The target was the HutD protein from Saccharopolyspora.

Target sequence: MIVVDPEDVEPKPWRNGRGITRELWAEPSGSGAGADFEWRLSLADLGENGPFSRFDGVERIFTPVVGGCFELTVDGRPHRATRYQQVRFPGEAAVAVRGLVEPARVLNLMTVRGRCRGDVQVRRCHGEITWNAGVRSLLLVAGRLAIGAVELPRLGLAVTSGPALSGTAEDALVVEVHVFRGVRLGTG

Starting minibinder sequence: MAKTKEELYKDAIEFAKEIFEDDPELLKEALAQVEKNQKEGKFKAGANSLRIYTGNGVPKISQDYSPR

Co-folded model of the target and the binder:
């Protein structure tokens, strides 16, 4: 189990200058060829309206975790982006932020199409909890959460490579990242 | 750390408001699900978490429990 504190992650400005991104985790590919990761988590700070970069070959799940309501246009169609609600779109889509009235922070899950699929859920937790093995990562948004003997910082990420996560929560608002293996094609 | 059934009911109302602050249609549906769960006696003491999510665009509320 690994804990990632966003304050220890180098922020990278976007090319258009309208936000920053911190890469929190990249799950290595199981194959020796092709994509470098199976799924990836990043935390983006949105400062201004504007377009997102496109990423071929991935599905994206966007979950605002700090800040207010704004709009995402996805290939020209408006979607309300509200805190703790997921917006899902292919990485090839033309996506832009509109109506941003205050800074926002967004958890972005990318899954490589054909290798895995993802889901993001928000859970308010108290007491002792054991997550199922499909929950590969937990992000602490509010309250207190300890996984094993390690207390997570606010917006800290716990990641597992296999063993189920378990811990103790005190009024914790937790973002769960679920990853499911995709359709397996014949490989001989 | 365990919650009573009345505490869970109140927590579910507050959680729905927190989650759907900016989506009145989904908030209305989520609160209706909370009230239905209360009427059906689905909130039970000892739950350690609440989950609200919008599978197929419909809010669903569930509870999890720790083993004793």

The structures and binding effects described here, however plausible, were computed rather than measured.

## Candidate 1: Asp23→Ser

The binder bearing Asp23→Ser was predicted to stick to the target about as well as the starting design, which served as the first reference. The loop aspartate had only grazed target Arg80. Serine formed a hydrogen bond to target Thr82, while binder Ser66 lost one to the backbone of target Glu128. The substitution was not kept.

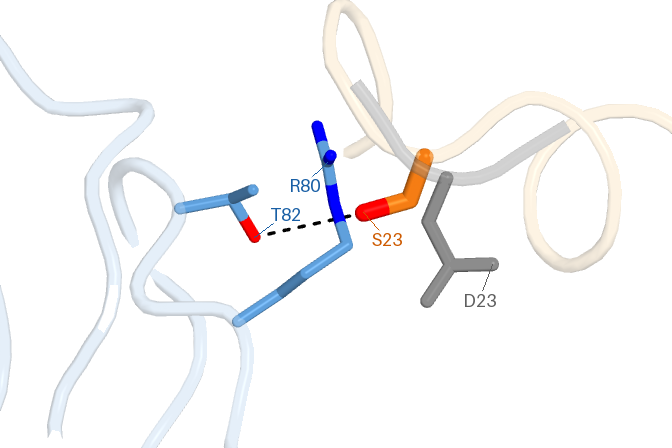
Asp23→Ser, with the old side chain in gray, the new one in orange, and target Arg80 and Thr82 in blue. The close-ups each come from a single predicted structure, whose polar contacts are dashed; the text counts only contacts that most of the models share.

## Candidate 2: Tyr53→Lys

With Tyr53→Lys, the predicted affinity stayed roughly where it was. On the binder's first strand, tyrosine had brushed target Gln121, and lysine made similarly faint contact with Gln121 and Asp119. Neighboring binder residues Ile52 and Thr54 gained contacts without evident benefit, and the reference was unchanged.

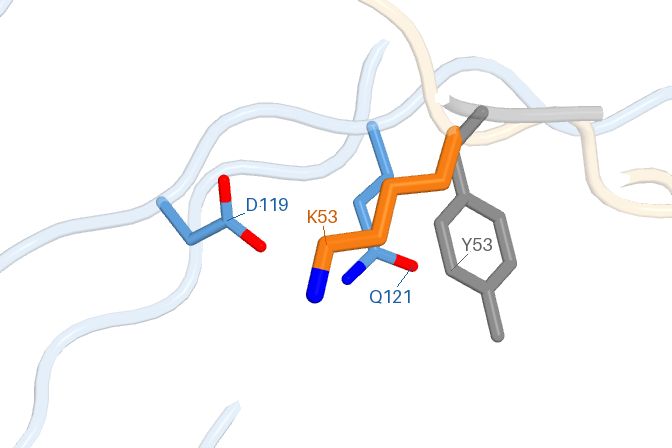
Tyr53→Lys beside target Asp119 and Gln121.

## Candidate 3: Asp22→Phe

In the modelled complex, Asp22→Phe was an affinity-enhancing change. This loop residue had rested against target Cys69 and Thr82, with a backbone hydrogen bond to Arg80. Phenylalanine preserved those contacts and also reached target Gly68 and Arg83, suggesting that a broad nonpolar ring covered this patch better than a small carboxylate. The candidate became the reference.

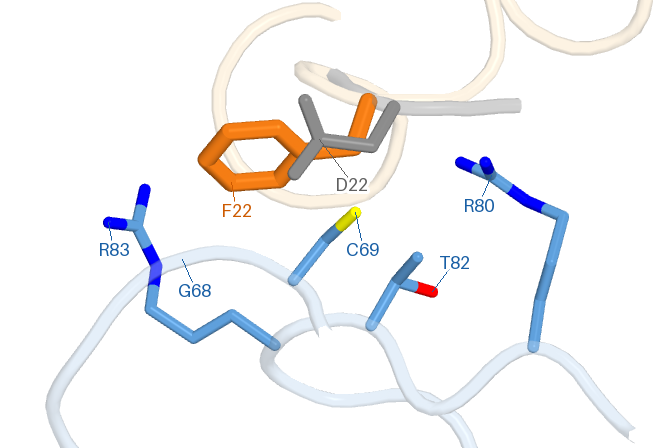
Asp22→Phe among target Gly68, Cys69, Arg80, Thr82 and Arg83.

## Candidate 4: Phe20→Thr

For Phe20→Thr, predicted binding deteriorated sharply relative to the reference. At this position in the first helix, both side chains only skimmed target Gln85, so direct contact explained little. Farther away, binder Met1 lost a hydrogen bond to target His126, and binder Lys3 a salt bridge to target Asp171. The ring may have supported the binder's own fold, and it was retained.

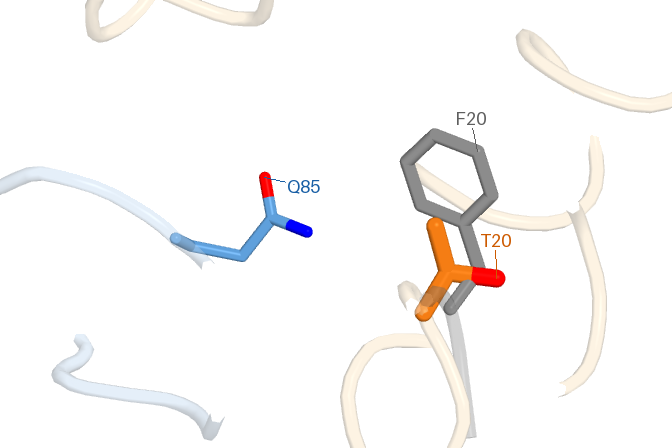
Phe20→Thr near target Gln85.

## Candidate 5: Glu18→Asp

The binder bearing Glu18→Asp was expected to hold the target less well than the reference. From the first helix, glutamate had formed a salt bridge with target Arg124 and leaned on Leu173. Aspartate, shorter by a methylene group, paired with target Arg83 instead. Because the charge was conserved, the loss probably reflected reach. The substitution was dropped.

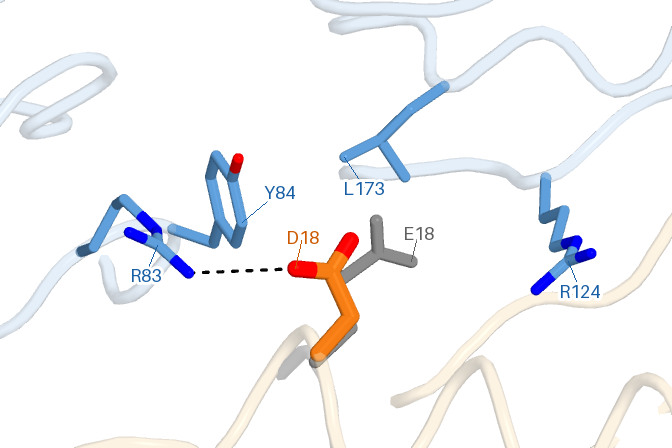
Glu18→Asp with target Arg83, Tyr84, Arg124 and Leu173.

## Candidate 6: Phe15→Arg + Ser66→Thr

With Phe15→Arg + Ser66→Thr, the computed affinity fell steeply, and the binder could not be placed reliably on the target. Binder Phe15 had lain against target Val122, Arg123, Arg124 and Leu173, while Ser66 had hydrogen-bonded to the backbone of target Glu128. Trading the ring for a positive charge beside target arginines was a plausible cause, although the substitutions were not separated. Neither was kept.

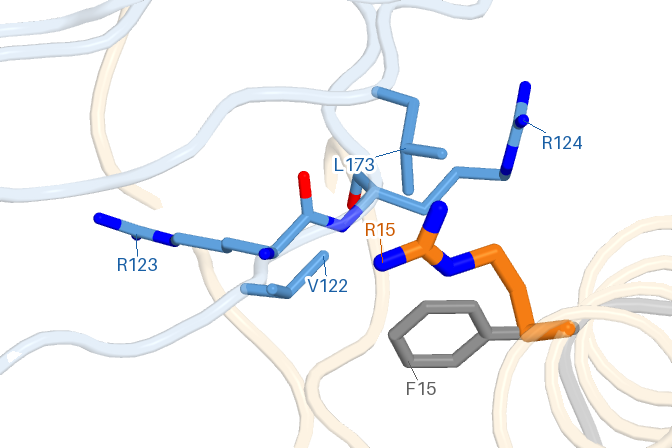
Phe15→Arg, laid onto the reference pose, with target Val122, Arg123, Arg124 and Leu173.

## Candidate 7: Phe22→His

Phe22→His was predicted to be an affinity-reducing change. Histidine still touched target Gly68 and Cys69 but gave up the packing against Thr82 and Arg83 and the backbone hydrogen bond to Arg80. Binder Ile19 also lost contacts with target Gln85 and Val122. The smaller, more polar ring apparently fitted the patch less well, and phenylalanine stayed.

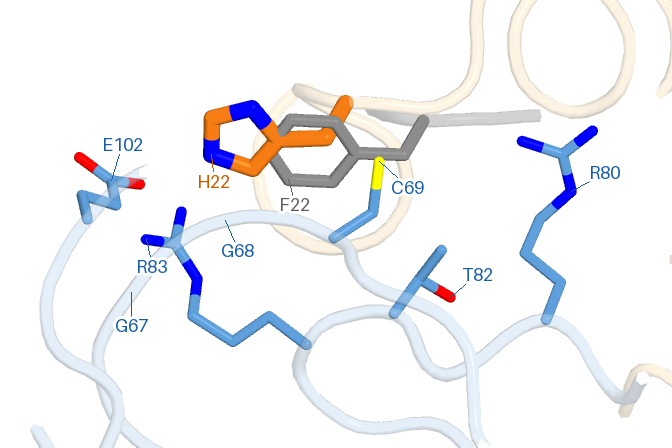
Phe22→His with target residues including Gly68, Cys69, Arg80, Thr82 and Arg83.

## Candidate 8: Met1→Ser + Phe20→Ala

For Met1→Ser + Phe20→Ala, modelled binding weakened relative to the reference. The backbone hydrogen bond from binder Met1 to target His126 gave way to a glancing contact, and Ala20 had no lasting contact with the target. Despite gains elsewhere, binder Phe15 lost its packing against target Arg123, and binder Ile19 its contacts with target Gln85 and Val122. This was consistent with a supporting role for Phe20, but either substitution could have contributed. Both were discarded.

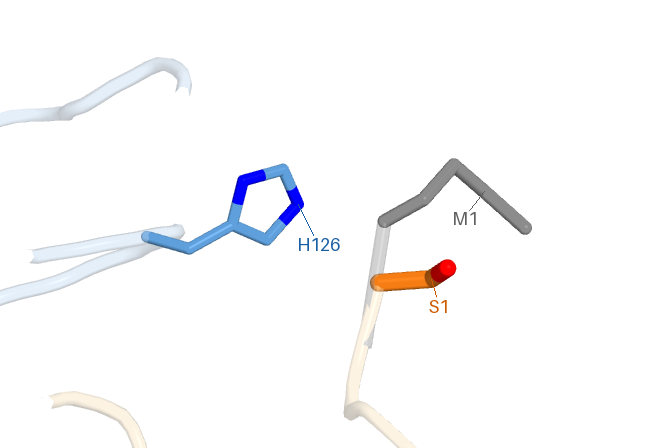
Met1→Ser beside target His126.

## Candidate 9: Asn48→Lys + Asp64→Glu

The binder bearing Asn48→Lys + Asp64→Glu was predicted to stick less well than the reference. Asn48, on the first strand, had paired backbone to backbone with target His126, hydrogen-bonded to the backbone of Glu128 and rested on Ile129. Lysine scarcely engaged that region. On the second strand, Glu64 failed to maintain the salt bridge from Asp64 to target Arg123. Either loss might have mattered, and the pair was set aside.

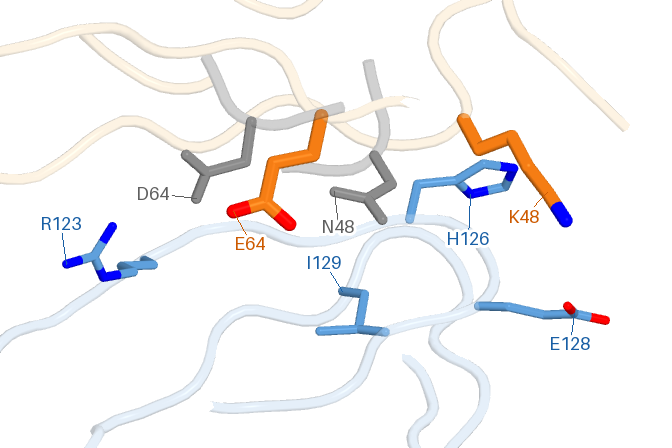
Asn48→Lys + Asp64→Glu with target Arg123, His126, Glu128 and Ile129.

## Candidate 10: Leu50→Gln

With Leu50→Gln, the predicted affinity dropped greatly, and no dependable bound arrangement emerged. Leu50 had joined the binder's first strand to target Arg124 through backbone hydrogen bonding. Glutamine offered the same backbone groups, so the nonpolar side chain had presumably helped hold the strand in position. Leucine was retained.

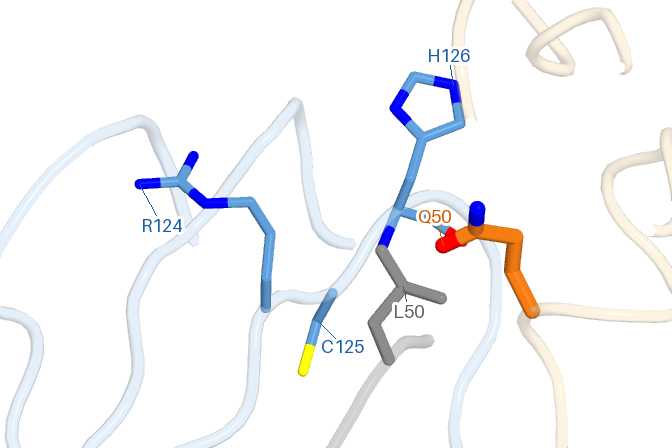
Leu50→Gln, laid onto the reference pose, with target Arg124, Cys125 and His126.

## Candidate 11: Glu18→Gln + Asp64→Glu

In the computed complex, Glu18→Gln + Asp64→Glu enhanced affinity. Gln18 replaced the salt bridge to target Arg124 with a hydrogen bond and still lay against Leu173, preserving the reach that aspartate had lacked. Binder Asp11 gained packing and a salt bridge with that same arginine, while binder Phe22 lost contact with target Cys69.

Here Glu64 maintained the salt bridge to target Arg123, unlike in candidate 9, so its behavior seemed to depend on context. Neither substitution could be credited alone, and both were carried into the new reference.

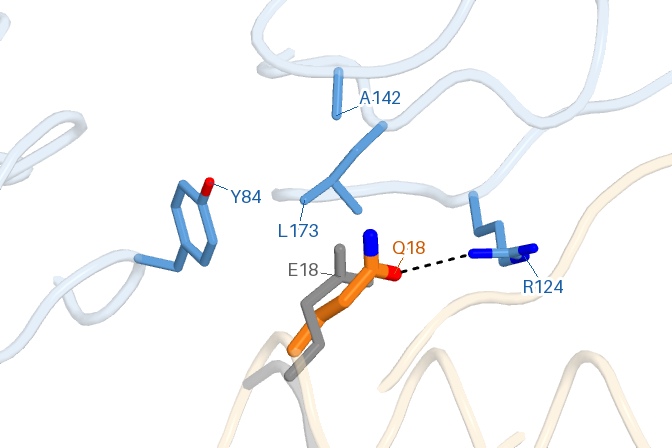
Glu18→Gln with target Tyr84, Arg124, Ala142 and Leu173.

## Candidate 12: Asp11→Tyr + Asn48→Thr

For Asp11→Tyr + Asn48→Thr, predicted binding deteriorated severely. In the first helix, Tyr11 lay against target Arg124 and hydrogen-bonded to the backbone of Cys125, but could not supply the salt bridge. Binder Gln18 also lost its hydrogen bond to target Arg124. Thr48 kept the backbone pairing with target His126 but lacked asparagine's contacts with Glu128 and Ile129. The damage could have arisen at either site, and the reference stood.

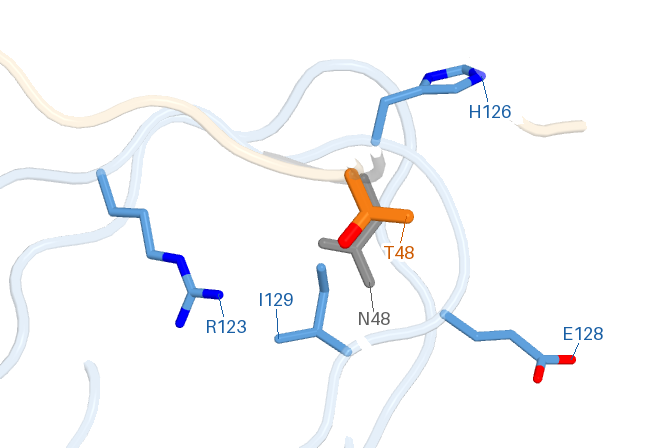
Asn48→Thr with target Arg123, His126, Glu128 and Ile129.

## Candidate 13: Lys3→Thr

The binder bearing Lys3→Thr was expected to hold the target far more weakly than the reference. From the N-terminal loop, lysine had lain along target His126 and formed a salt bridge with Asp171. Short, neutral threonine made no persistent contact. The position probably needed lysine's length, its charge or both, and lysine was kept.

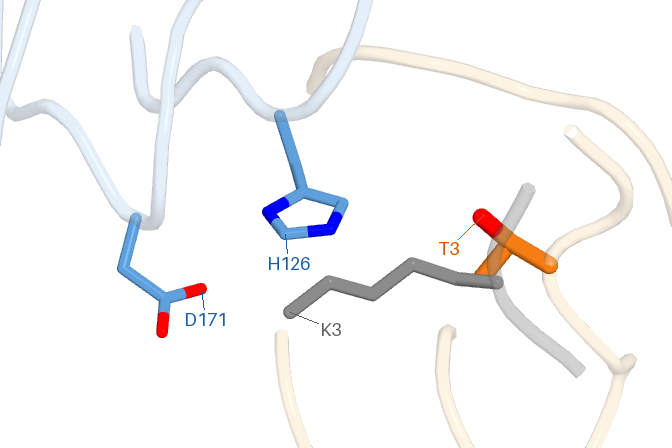
Lys3→Thr near target His126 and Asp171.

## Candidate 14: Ser66→Pro

With Ser66→Pro, the predicted affinity rose. Serine, in the C-terminal loop, had hydrogen-bonded to the backbone of target Glu128, whereas proline had no stable contact with the target. The contacts therefore did not explain the gain, although proline's restricted backbone may have steadied the loop. This candidate became the reference.

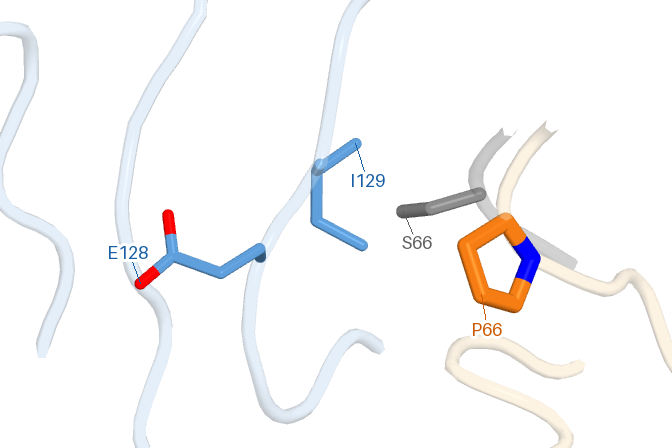
Ser66→Pro near target Glu128 and Ile129.

## Candidate 15: Phe15→Asn

Phe15→Asn was modelled as a strongly affinity-reducing change, and the binder's placement became uncertain. The ring had covered target Arg123, Arg124 and Leu173. A small polar amide was unlikely to replace its packing against leucine and the hydrocarbon stems of the arginines, an interpretation that also fitted candidate 6. The substitution was rejected.

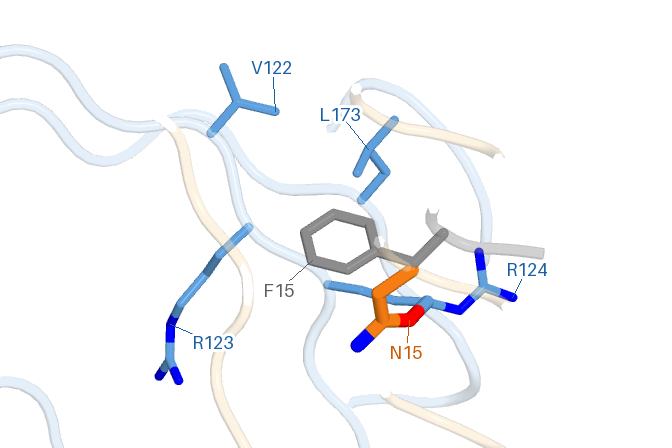
Phe15→Asn, laid onto the reference pose, with target Val122, Arg123, Arg124 and Leu173.

## Candidate 16: Asp11→Glu

For Asp11→Glu, computed binding declined sharply relative to the reference. Glutamate kept the salt bridge to target Arg124 and no longer sat close to the like charge of Asp171, so the local contacts did not account for the result. Elsewhere, salt bridges from binder Lys3 to target Asp171 and from binder Glu64 to target Arg123 disappeared. The longer side chain may have shifted the binder's seating, and aspartate was retained.

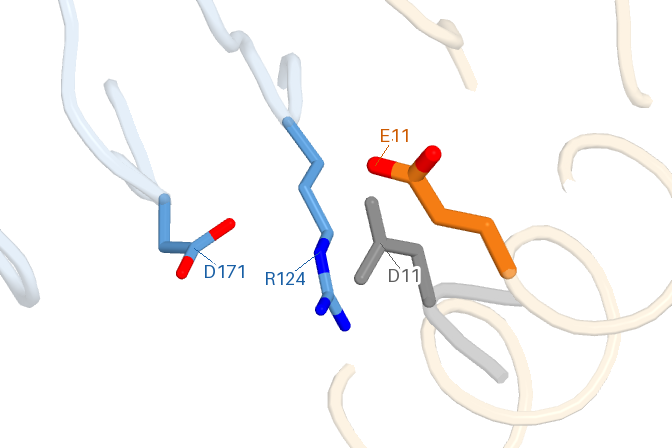
Asp11→Glu with target Arg124 and Asp171.

## The final design

Candidate 14 was the best overall. It carried Glu18→Gln + Asp22→Phe + Asp64→Glu + Ser66→Pro and was predicted, with a confidently modelled interface, to bind far better than the starting design.

Final sequence: MAKTKEELYKDAIEFAKQIFEFDPELLKEALAQVEKNQKEGKFKAGANSLRIYTGNGVPKISQEYPPR

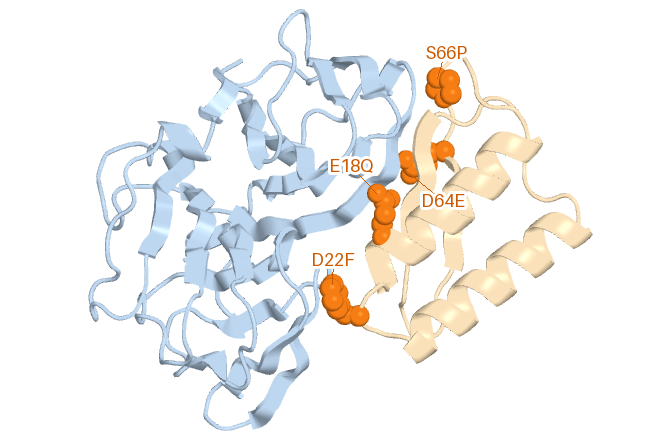
The final complex, with the target in pale blue, the binder in pale orange, and side chains that differ from the start as orange spheres.

The predictions favored a binder that paired a strand with target Arg124 and His126 and laid a helix alongside. On that strand, they favored the amide of Asn48 and the nonpolar side chain of Leu50, while binder Ser49 and Arg51, never varied, engaged target Gln121, Arg123, Cys125 and Glu176. Phenylalanine was preferred at binder position 15, over target Arg123, Arg124 and Leu173; at position 22, against target Gly68 and Arg83; and at position 20, perhaps for structural support.

Around this core, the favored arrangement placed binder Lys3 against target Asp171, the short acid Asp11 and the longer polar Gln18 against target Arg124, and an acid at position 64 against target Arg123, with proline at position 66. The predictions argued against smaller or polar replacements for the binder's phenylalanines and Leu50, against shortening residues 3 or 18, and against lengthening residue 11, even when its charge was conserved.